The target was an EthD family reductase from Catalinimonas.

Target sequence: MSKVVFIIFRKAGFSHEDCIAELRSDRHISIVSKVKGLNKEILNDVKPNANPNAPDAIGELWFDHDEAMTLAMSSPEMVAANEDASTFLDMEKTYAVMVDEYDNMG

Starting nanobody (binder), numbered sequentially along the chain: QVQLVESGGGSVQAGGSLRLSCAASGKTSSIKVMGWFRQAPGKEREGVAALLTGDGSTYYADSVKGRFTVSLDNAKNTVYLQMNSLKPEDTALYYCAAGLNEKGLYDFFIFFLYWGQGTQVTVSA

The two are predicted to dock like this:
Amino acid sequence: MSKVVFIIFRKAGFSHEDCIAELRSDRHISIVSKVKGLNKEILNDVKPNANPNAPDAIGELWFDHDEAMTLAMSSPEMVAANEDASTFLDMEKTYAVMVDEYDNMG
Amino acid sequence: QVQLVESGGGSVQAGGSLRLSCAASGKTSSIKVMGWFRQAPGKEREGVAALLTGDGSTYYADSVKGRFTVSLDNAKNTVYLQMNSLKPEDTALYYCAAGLNEKGLYDFFIFFLYWGQGTQVTVSA
Repeated sequence: MSKVVFIIFRKAGFSHEDCIAELRSDRHISIVSKVKGLNKEILNDVKPNANPNAPDAIGELWFDHDEAMTLAMSSPEMVAANEDASTFLDMEKTYAVMVDEYDNMG
Repeated sequence: QVQLVESGGGSVQAGGSLRLSCAASGKTSSIKVMGWFRQAPGKEREGVAALLTGDGSTYYADSVKGRFTVSLDNAKNTVYLQMNSLKPEDTALYYCAAGLNEKGLYDFFIFFLYWGQGTQVTVSA
């Protein structure tokens, strides 16, 4: 399985809690769920901390393999998800990365 | 807000050339990456080429390397796609895209926020 990891920062004027609420809203989830090949979506709510550079959330979108993930990221469904996200996320600071996962204990 | 308008599409014989243009307007200073995608009938949209506005770094899909060249005219806020040695397989609707963040670029797998309407390229055998 392959995943995209989003480093998520809230839009100016939103509290951390409001940003998490938007990410967890039925509206946003229903848009993201239309992304083809999406196996699961994990939202990591970043705990309170003193680091002014810390993200508000770390999102994970999971796919069967790299090709499915790459096609999804340029899909019209992902474009719609990004448009919705732009209403409550800072789109200049927010970014996404593909990752390889190593389970060093498994 | 950024608006993107593509032009330069058309019909050409295999082996021919076309040059696509994408003019950006609005808050163009916030653009960090510009790219070209295409969608053939019945297929998914795929990345073709991308360019970082800061240092001019370019990225290409394997299927177009050596044939297509992406370039930027900063004075006109316009990105170009020079397409040479065209094949029938290049027939598609070509989209311009722009992103505000260059982080996470991996085979031009990046976070594109703005999209144009598309311009048709048709390559006949």

Every structure and outcome described here was computed, and none was measured.

The first candidate carried Phe112Trp in the binder's CDR3, where the phenylalanine only grazed target Asn82. The modelled interaction was essentially unchanged from that of the starting design, which remained the reference. Trp112 was just as marginal a contact, although binder Phe109 now reached target Ala96 and Val97, and binder Asn101 rested against target Glu92. The larger ring appeared to be tolerated because it lay at the edge of the interface.

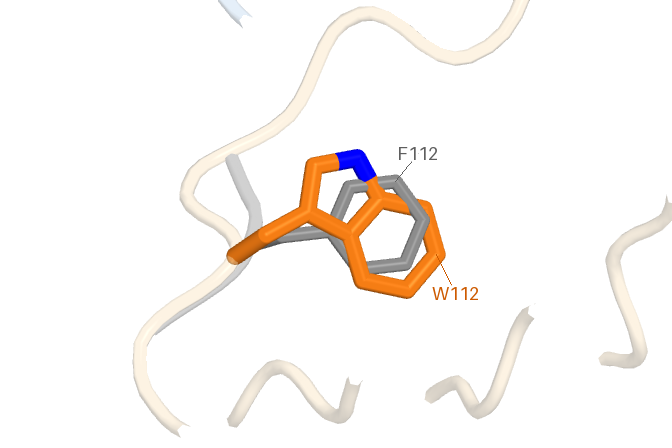
Phe112Trp, with the old side chain in gray and the new one in orange; target residues, blue in these close-ups, are too distant to be drawn here. Only one of the repeated predictions is pictured each time, with dashes for its possible hydrogen bonds; the description keeps to bonds found in a majority of the models.

The next candidate combined Leu100Asn and Leu113Ile in CDR3. Leu100 had lain against target Met91 and Glu92, and Leu113 against target Asn82 and Met91. The modelled interaction became much weaker, and the pair was discarded. No reliable binding arrangement emerged. A polar amide may have suited the methionine poorly, or the branching of isoleucine close to the backbone may have disturbed the loop.

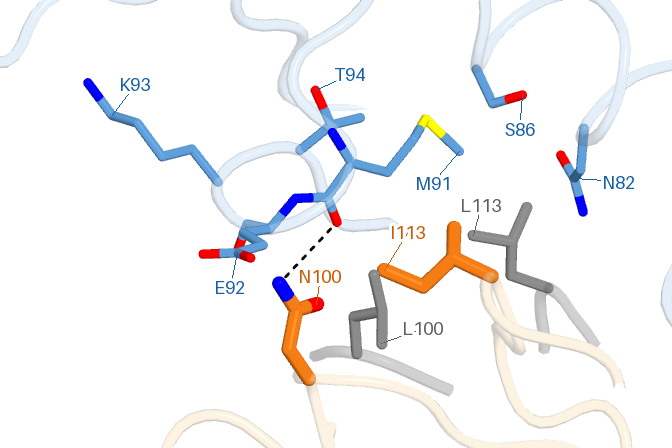
Leu100Asn and Leu113Ile beside target Asn82, Ser86, Met91, Glu92, Lys93 and Thr94.

Tyr106Ser, Phe112Trp and Leu113Ala were then made together in CDR3. The original residues contacted target Met98, Asn82 (faintly), and Asn82 and Met91, respectively. This candidate had a much stronger modelled interaction and became the reference. Ser106 scarcely reached Met98, Ala113 retained Met91, and the backbone of Trp112 formed a hydrogen bond to Asn82. Elsewhere, binder Ser30 gained contact with target Glu92 and Phe109 with target Ala96 and Val97, while Asn101 lost its hydrogen bond to the target Thr94 backbone. Since Phe112Trp alone had been neutral, the smaller side chains may have let the loop settle, but neither was tested separately.

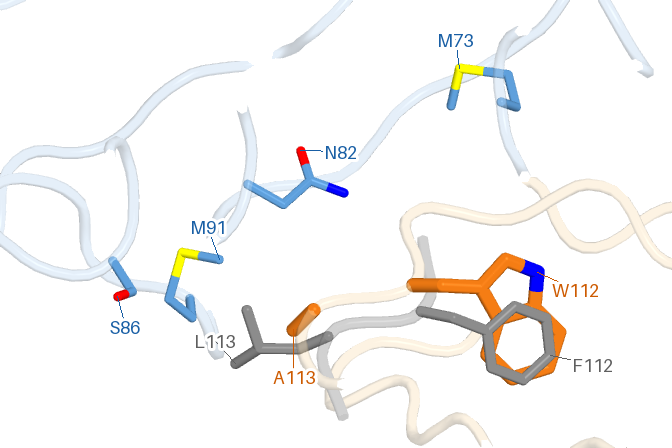
Leu113Ala and Phe112Trp with target Met73, Asn82, Ser86 and Met91.

Trp112Phe and Ala113Phe replaced the residue whose backbone bonded to target Asn82 and the alanine resting on target Met91. A large weakening of the modelled interaction followed, so neither was kept. Phe113 touched both Asn82 and Met91, and binder Asn101 regained its bond to target Thr94. However, the hydrogen bond from position 112 disappeared, and Phe109 lost target Ala96. A bulky ring at 113 plausibly shifted the loop.

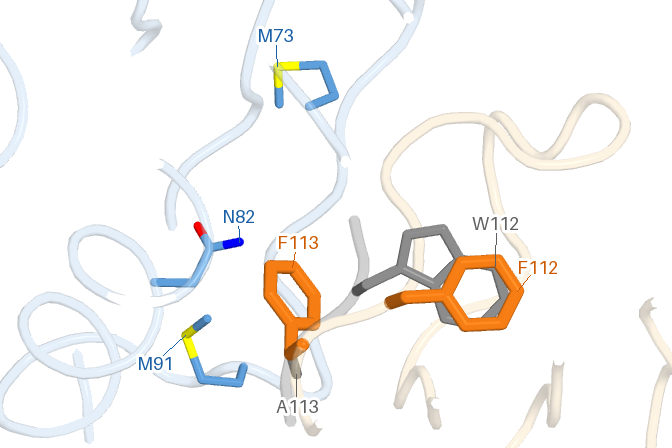
Ala113Phe and Trp112Phe near target Met73, Asn82 and Met91.

Phe109Ile altered a CDR3 ring that spanned target Met73, on a helix, and the strand residues Val4, Ala96, Val97 and Met98. The modelled interaction was far weaker, and Phe109 was retained. Isoleucine kept the methionines and met target Thr70 but lost Val4, Ala96 and Val97, while the backbone of binder Arg45 bonded to target Ser74. Hydrophobicity alone was evidently insufficient, and this patch probably required the reach and flat face of the ring.

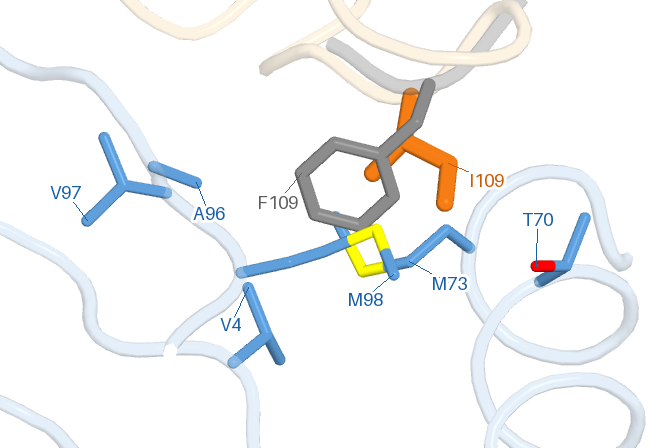
Phe109Ile among target Val4, Thr70, Met73, Ala96, Val97 and Met98.

Another candidate joined Ser30Arg in CDR1 to Lys103Tyr and Gly104Ile in CDR3. Ser30 had hydrogen-bonded to target Glu92, Lys103 had leaned on target Tyr95, and Gly104 had brushed target Ala96 and Val97. Together they greatly weakened the modelled interaction and were dropped. The complex could not be placed with confidence. Crowding of the target strand by isoleucine was one possible cause, although the other substitutions could also have contributed.

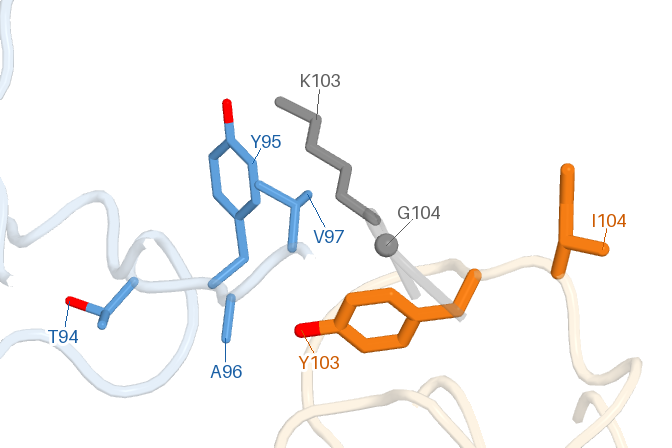
Lys103Tyr and Gly104Ile, overlaid on the reference pose, with target Thr94, Tyr95, Ala96 and Val97.

Gly104Ser, made alone, added a small polar side chain to the binder where glycine skimmed target Ala96 and Val97. The modelled interaction was much weaker than that of the reference, which stood. Again there was no dependable pose. That so small an addition had this effect suggested either very little room beside the strand or a backbone conformation that only glycine adopts easily.

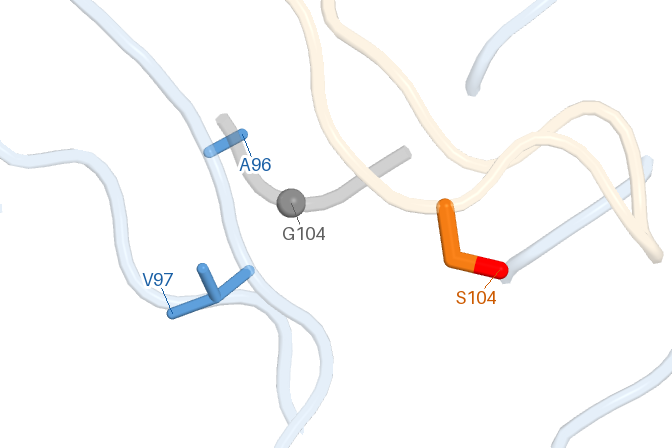
Gly104Ser, overlaid on the reference pose, next to target Ala96 and Val97.

Phe109Tyr added a hydroxyl to the binder ring seated among target Val4, Met73, Ala96, Val97 and Met98. It sharply weakened the modelled interaction and was not adopted. Tyr109 left all of those partners for target Thr70 and Ser74, and binder Phe111 lost contact with target Tyr95. The nonpolar patch probably could not accommodate the hydroxyl, which would be costly to bury without a hydrogen-bond partner.

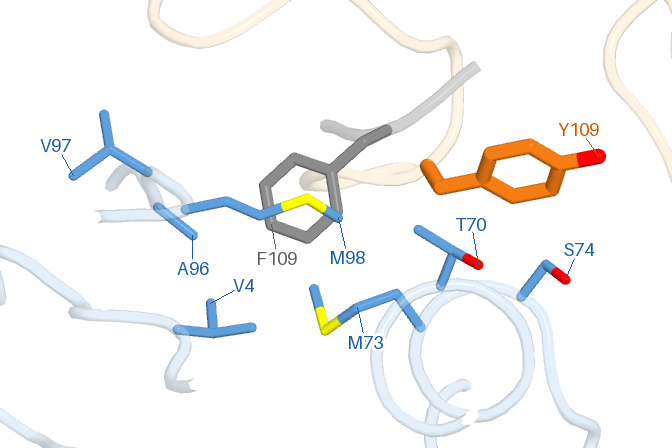
Phe109Tyr with target Val4, Thr70, Met73, Ser74, Ala96, Val97 and Met98.

Ser106Ile and Ile110Val changed CDR3 residues that had only slight contact with target Met98 and Met73, respectively. With both in place the modelled interaction grew stronger, and this candidate became the reference. Ile106 packed against Met98, whereas Val110 stayed peripheral to Met73. Nonpolar contact with the methionine was the likelier source of the gain, though the substitutions were not separated.

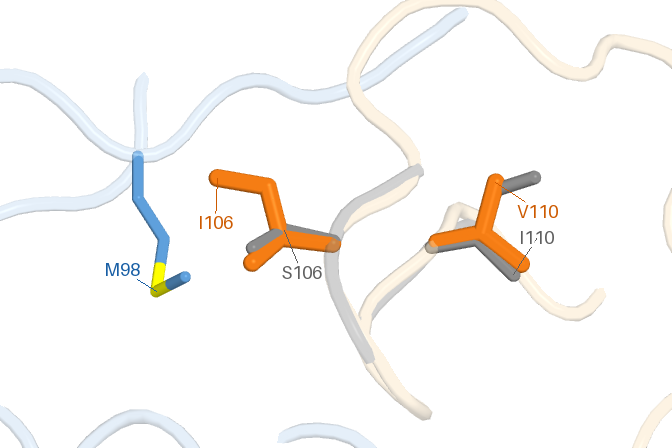
Ser106Ile and Ile110Val, shown with target Met98.

Leu100Ile was paired with Lys103Pro, altering the binder's contacts with target Met91 and Glu92 and with target Tyr95, respectively. The result was a far weaker modelled interaction, and the reference was unchanged. No convincing pose was obtained. Both new residues restrict the backbone, so either might have distorted the stretch of CDR3 that ran along the target's loop and adjoining strand.

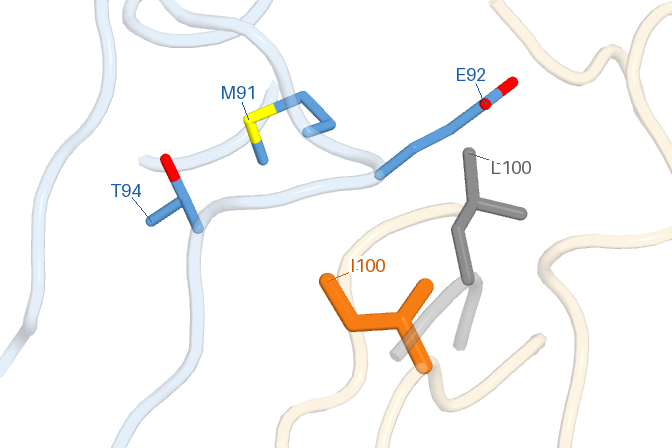
Leu100Ile near target Met91, Glu92 and Thr94.

Ile106Tyr and Ala113Pro replaced binder residues lying against target Met98 and Met91, respectively. The modelled interaction weakened greatly, and both were set aside. Tyr106 held no stable contact, and Pro113 only grazed target Asn82 and Met91. Binder Arg45 bonded to the target Ser74 backbone, but Phe37 lost Ser74, Phe109 lost target Ala96, and Trp112 lost its bond to Asn82. Tyrosine at 106 had reached Met98 in the starting design, so a proline-induced change in loop shape was a plausible explanation.

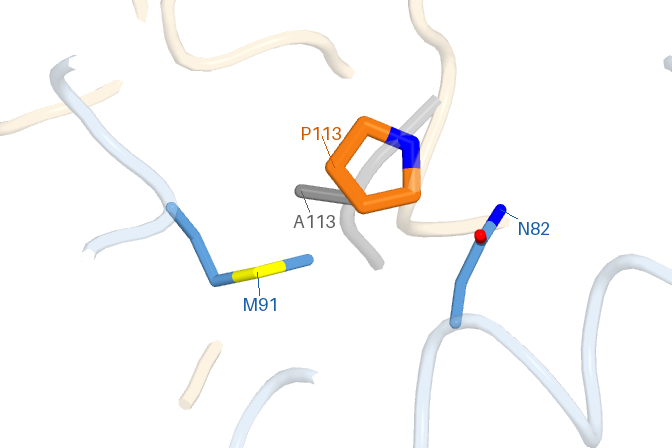
Ala113Pro beside target Asn82 and Met91.

A further candidate carried Leu100Ile, Gly104Thr and Phe111Trp. In the reference, Leu100 met target Met91 and Glu92, Gly104 lay just at target Ala96 and Val97, and Phe111 nestled among target Phe6, Asn82, Met91, Thr94 and Tyr95. Its modelled interaction was much weaker, and it was not carried forward. The binder had no well-defined placement. Given the serine result, losing Gly104 may have been enough, so the effect of tryptophan at 111 remained unknown.

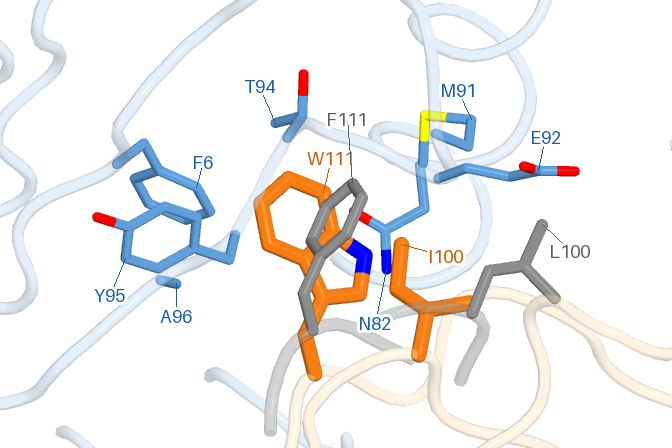
Phe111Trp and Leu100Ile with target Phe6, Asn82, Met91, Glu92, Thr94, Tyr95 and Ala96.

Lys27Arg in CDR1 was combined with Asn101Thr in CDR3. Lys27 had formed a salt bridge with target Glu92, while Asn101 had hydrogen-bonded to the backbone of target Glu92 and Lys93 and touched Tyr95. The pair made the modelled interaction far weaker and was rejected. Arg27 preserved the salt bridge, whereas Thr101 kept only the Tyr95 contact. This pointed to the lost hydrogen bonds as the likely cause, since threonine is shorter and lacks asparagine's amide.

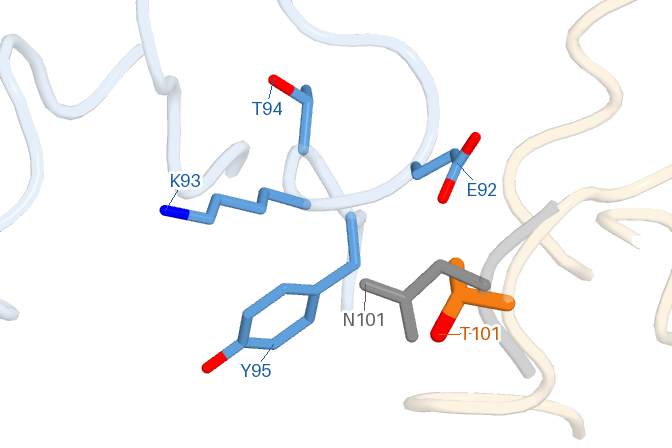
Asn101Thr alongside target Glu92, Lys93, Thr94 and Tyr95.

Gly99Ala added a methyl group at a CDR3 position with no consistent target contact. The modelled interaction strengthened, making this candidate the reference. Ala99 made no steady contact either, but nearby Asn101 exchanged its bond to the target Lys93 backbone for one to Thr94 and released Tyr95. The contacts did not clearly explain the gain; alanine may have steadied the base of the loop.

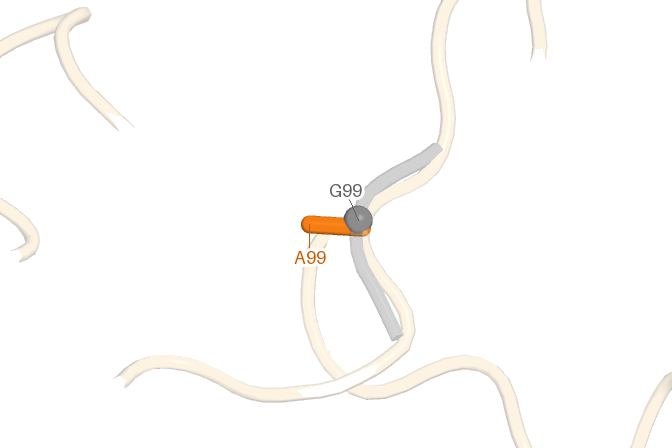
Gly99Ala, with no target residue near enough to be drawn.

Ala113Phe was next made on its own, enlarging the binder side chain that sat on target Met91. A much weaker modelled interaction resulted, and alanine stayed. Phe113 added contact with target Asn82, and binder Asn101 regained its bond to target Lys93. However, binder Ser30 lost its hydrogen bond to target Glu92, and Phe109 and Phe111 lost target Val97 and Thr94, respectively. Bulk at 113 thus seemed to gain local contact at the expense of the wider fit.

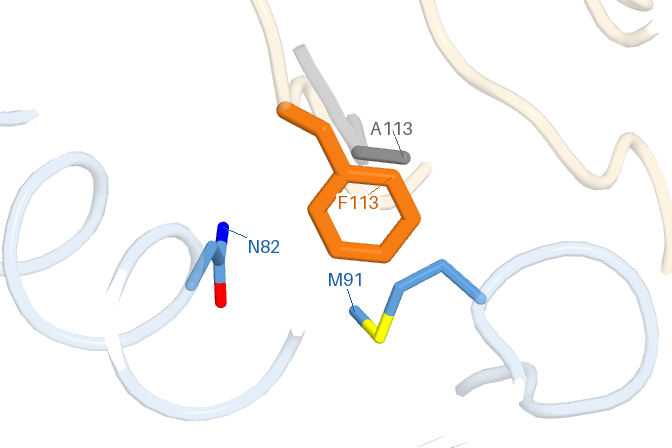
Ala113Phe against target Asn82 and Met91.

Lys27Glu and Phe109Gln replaced the binder's salt-bridge partner for target Glu92 and the ring covering target Val4, Met73, Ala96, Val97 and Met98. The modelled interaction was greatly weakened, and neither was retained. Glu27 had no lasting contact, as expected for like charges, and Gln109 touched only target Thr70 and Met98. Charge repulsion and a polar group on a hydrophobic patch could each have contributed.

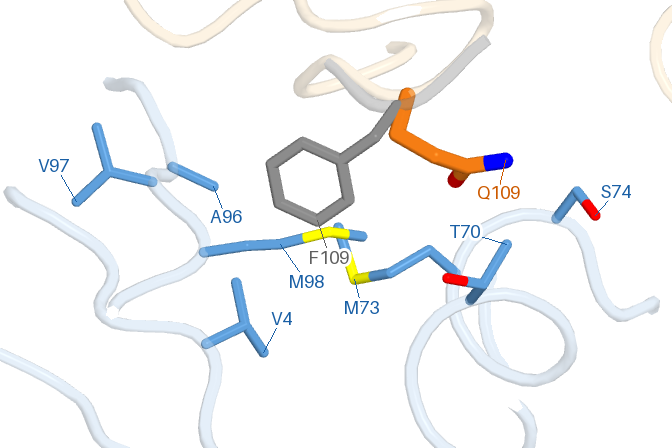
Phe109Gln with target Val4, Thr70, Met73, Ser74, Ala96, Val97 and Met98.

Lys103Phe placed an aromatic ring where the binder's lysine had rested on target Tyr95. The modelled interaction was about as strong as before, and the reference kept its lysine. Phe103 made the same contact, suggesting that Tyr95 needed only a nonpolar surface, which either the lysine's carbon chain or a ring could supply.

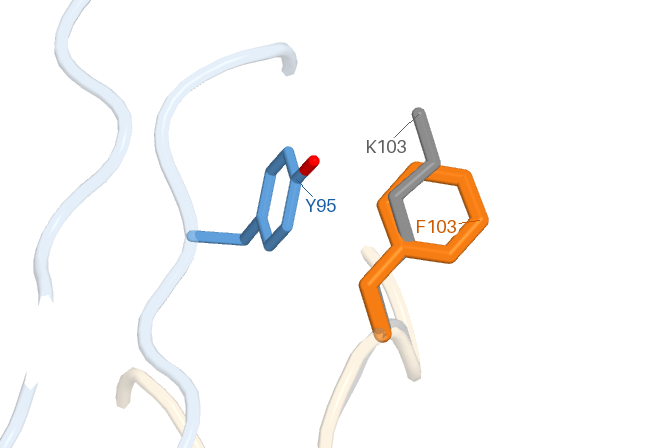
Lys103Phe next to target Tyr95.

The best design overall was the reference established by Gly99Ala, which also carried Tyr106Ile, Ile110Val, Phe112Trp and Leu113Ala relative to the start. Its modelled interaction was much stronger than that of the starting design, and its interface was predicted with confidence.

Final sequence: QVQLVESGGGSVQAGGSLRLSCAASGKTSSIKVMGWFRQAPGKEREGVAALLTGDGSTYYADSVKGRFTVSLDNAKNTVYLQMNSLKPEDTALYYCAAALNEKGLIDFFVFWAYWGQGTQVTVSA

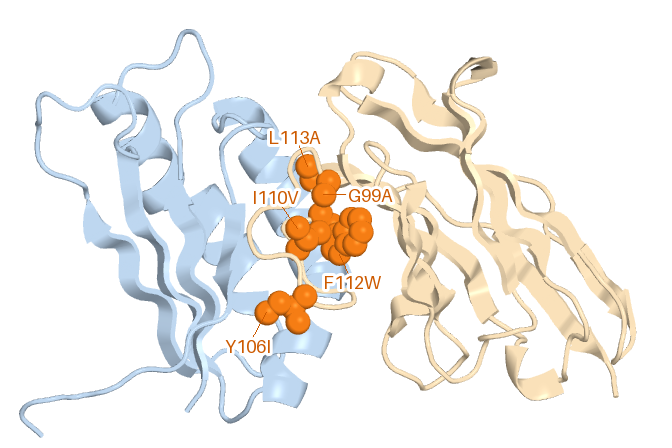
The final complex, with the target in pale blue, the binder in pale orange and side chains that differ from the start as orange spheres.

The predictions favored a binder whose CDR3 covered the target's hydrophobic strand and helix surface. Phenylalanine was preferred at 109, against target Val4, Met73 and Ala96 to Met98. Binder Phe111 lay among target Phe6, Asn82, Met91, Thr94 and Tyr95, and Leu100 against Met91 and Glu92, although neither was varied alone. Polar anchoring came from binder Asn101 to the target's loop backbone, from the Trp112 backbone to target Asn82, and from Ser30 and a positive residue at 27 to target Glu92. Binder Tyr114 also met Met91, while framework residues Phe37, Glu44 and Trp115, never varied, rested on the target's helical Leu71, Ser74 and Val79.

Around these contacts, the predictions favored glycine at binder position 104, alanine at 99 and 113, and isoleucine at 106 together with valine at 110, while 103 accepted lysine or phenylalanine. They disfavored any side chain tried at 104, phenylalanine at 113 and every replacement tried for Phe109. Less certainly, because these came only in combinations, they also disfavored proline in CDR3, replacement of Leu100 or Asn101, and a negative charge facing target Glu92.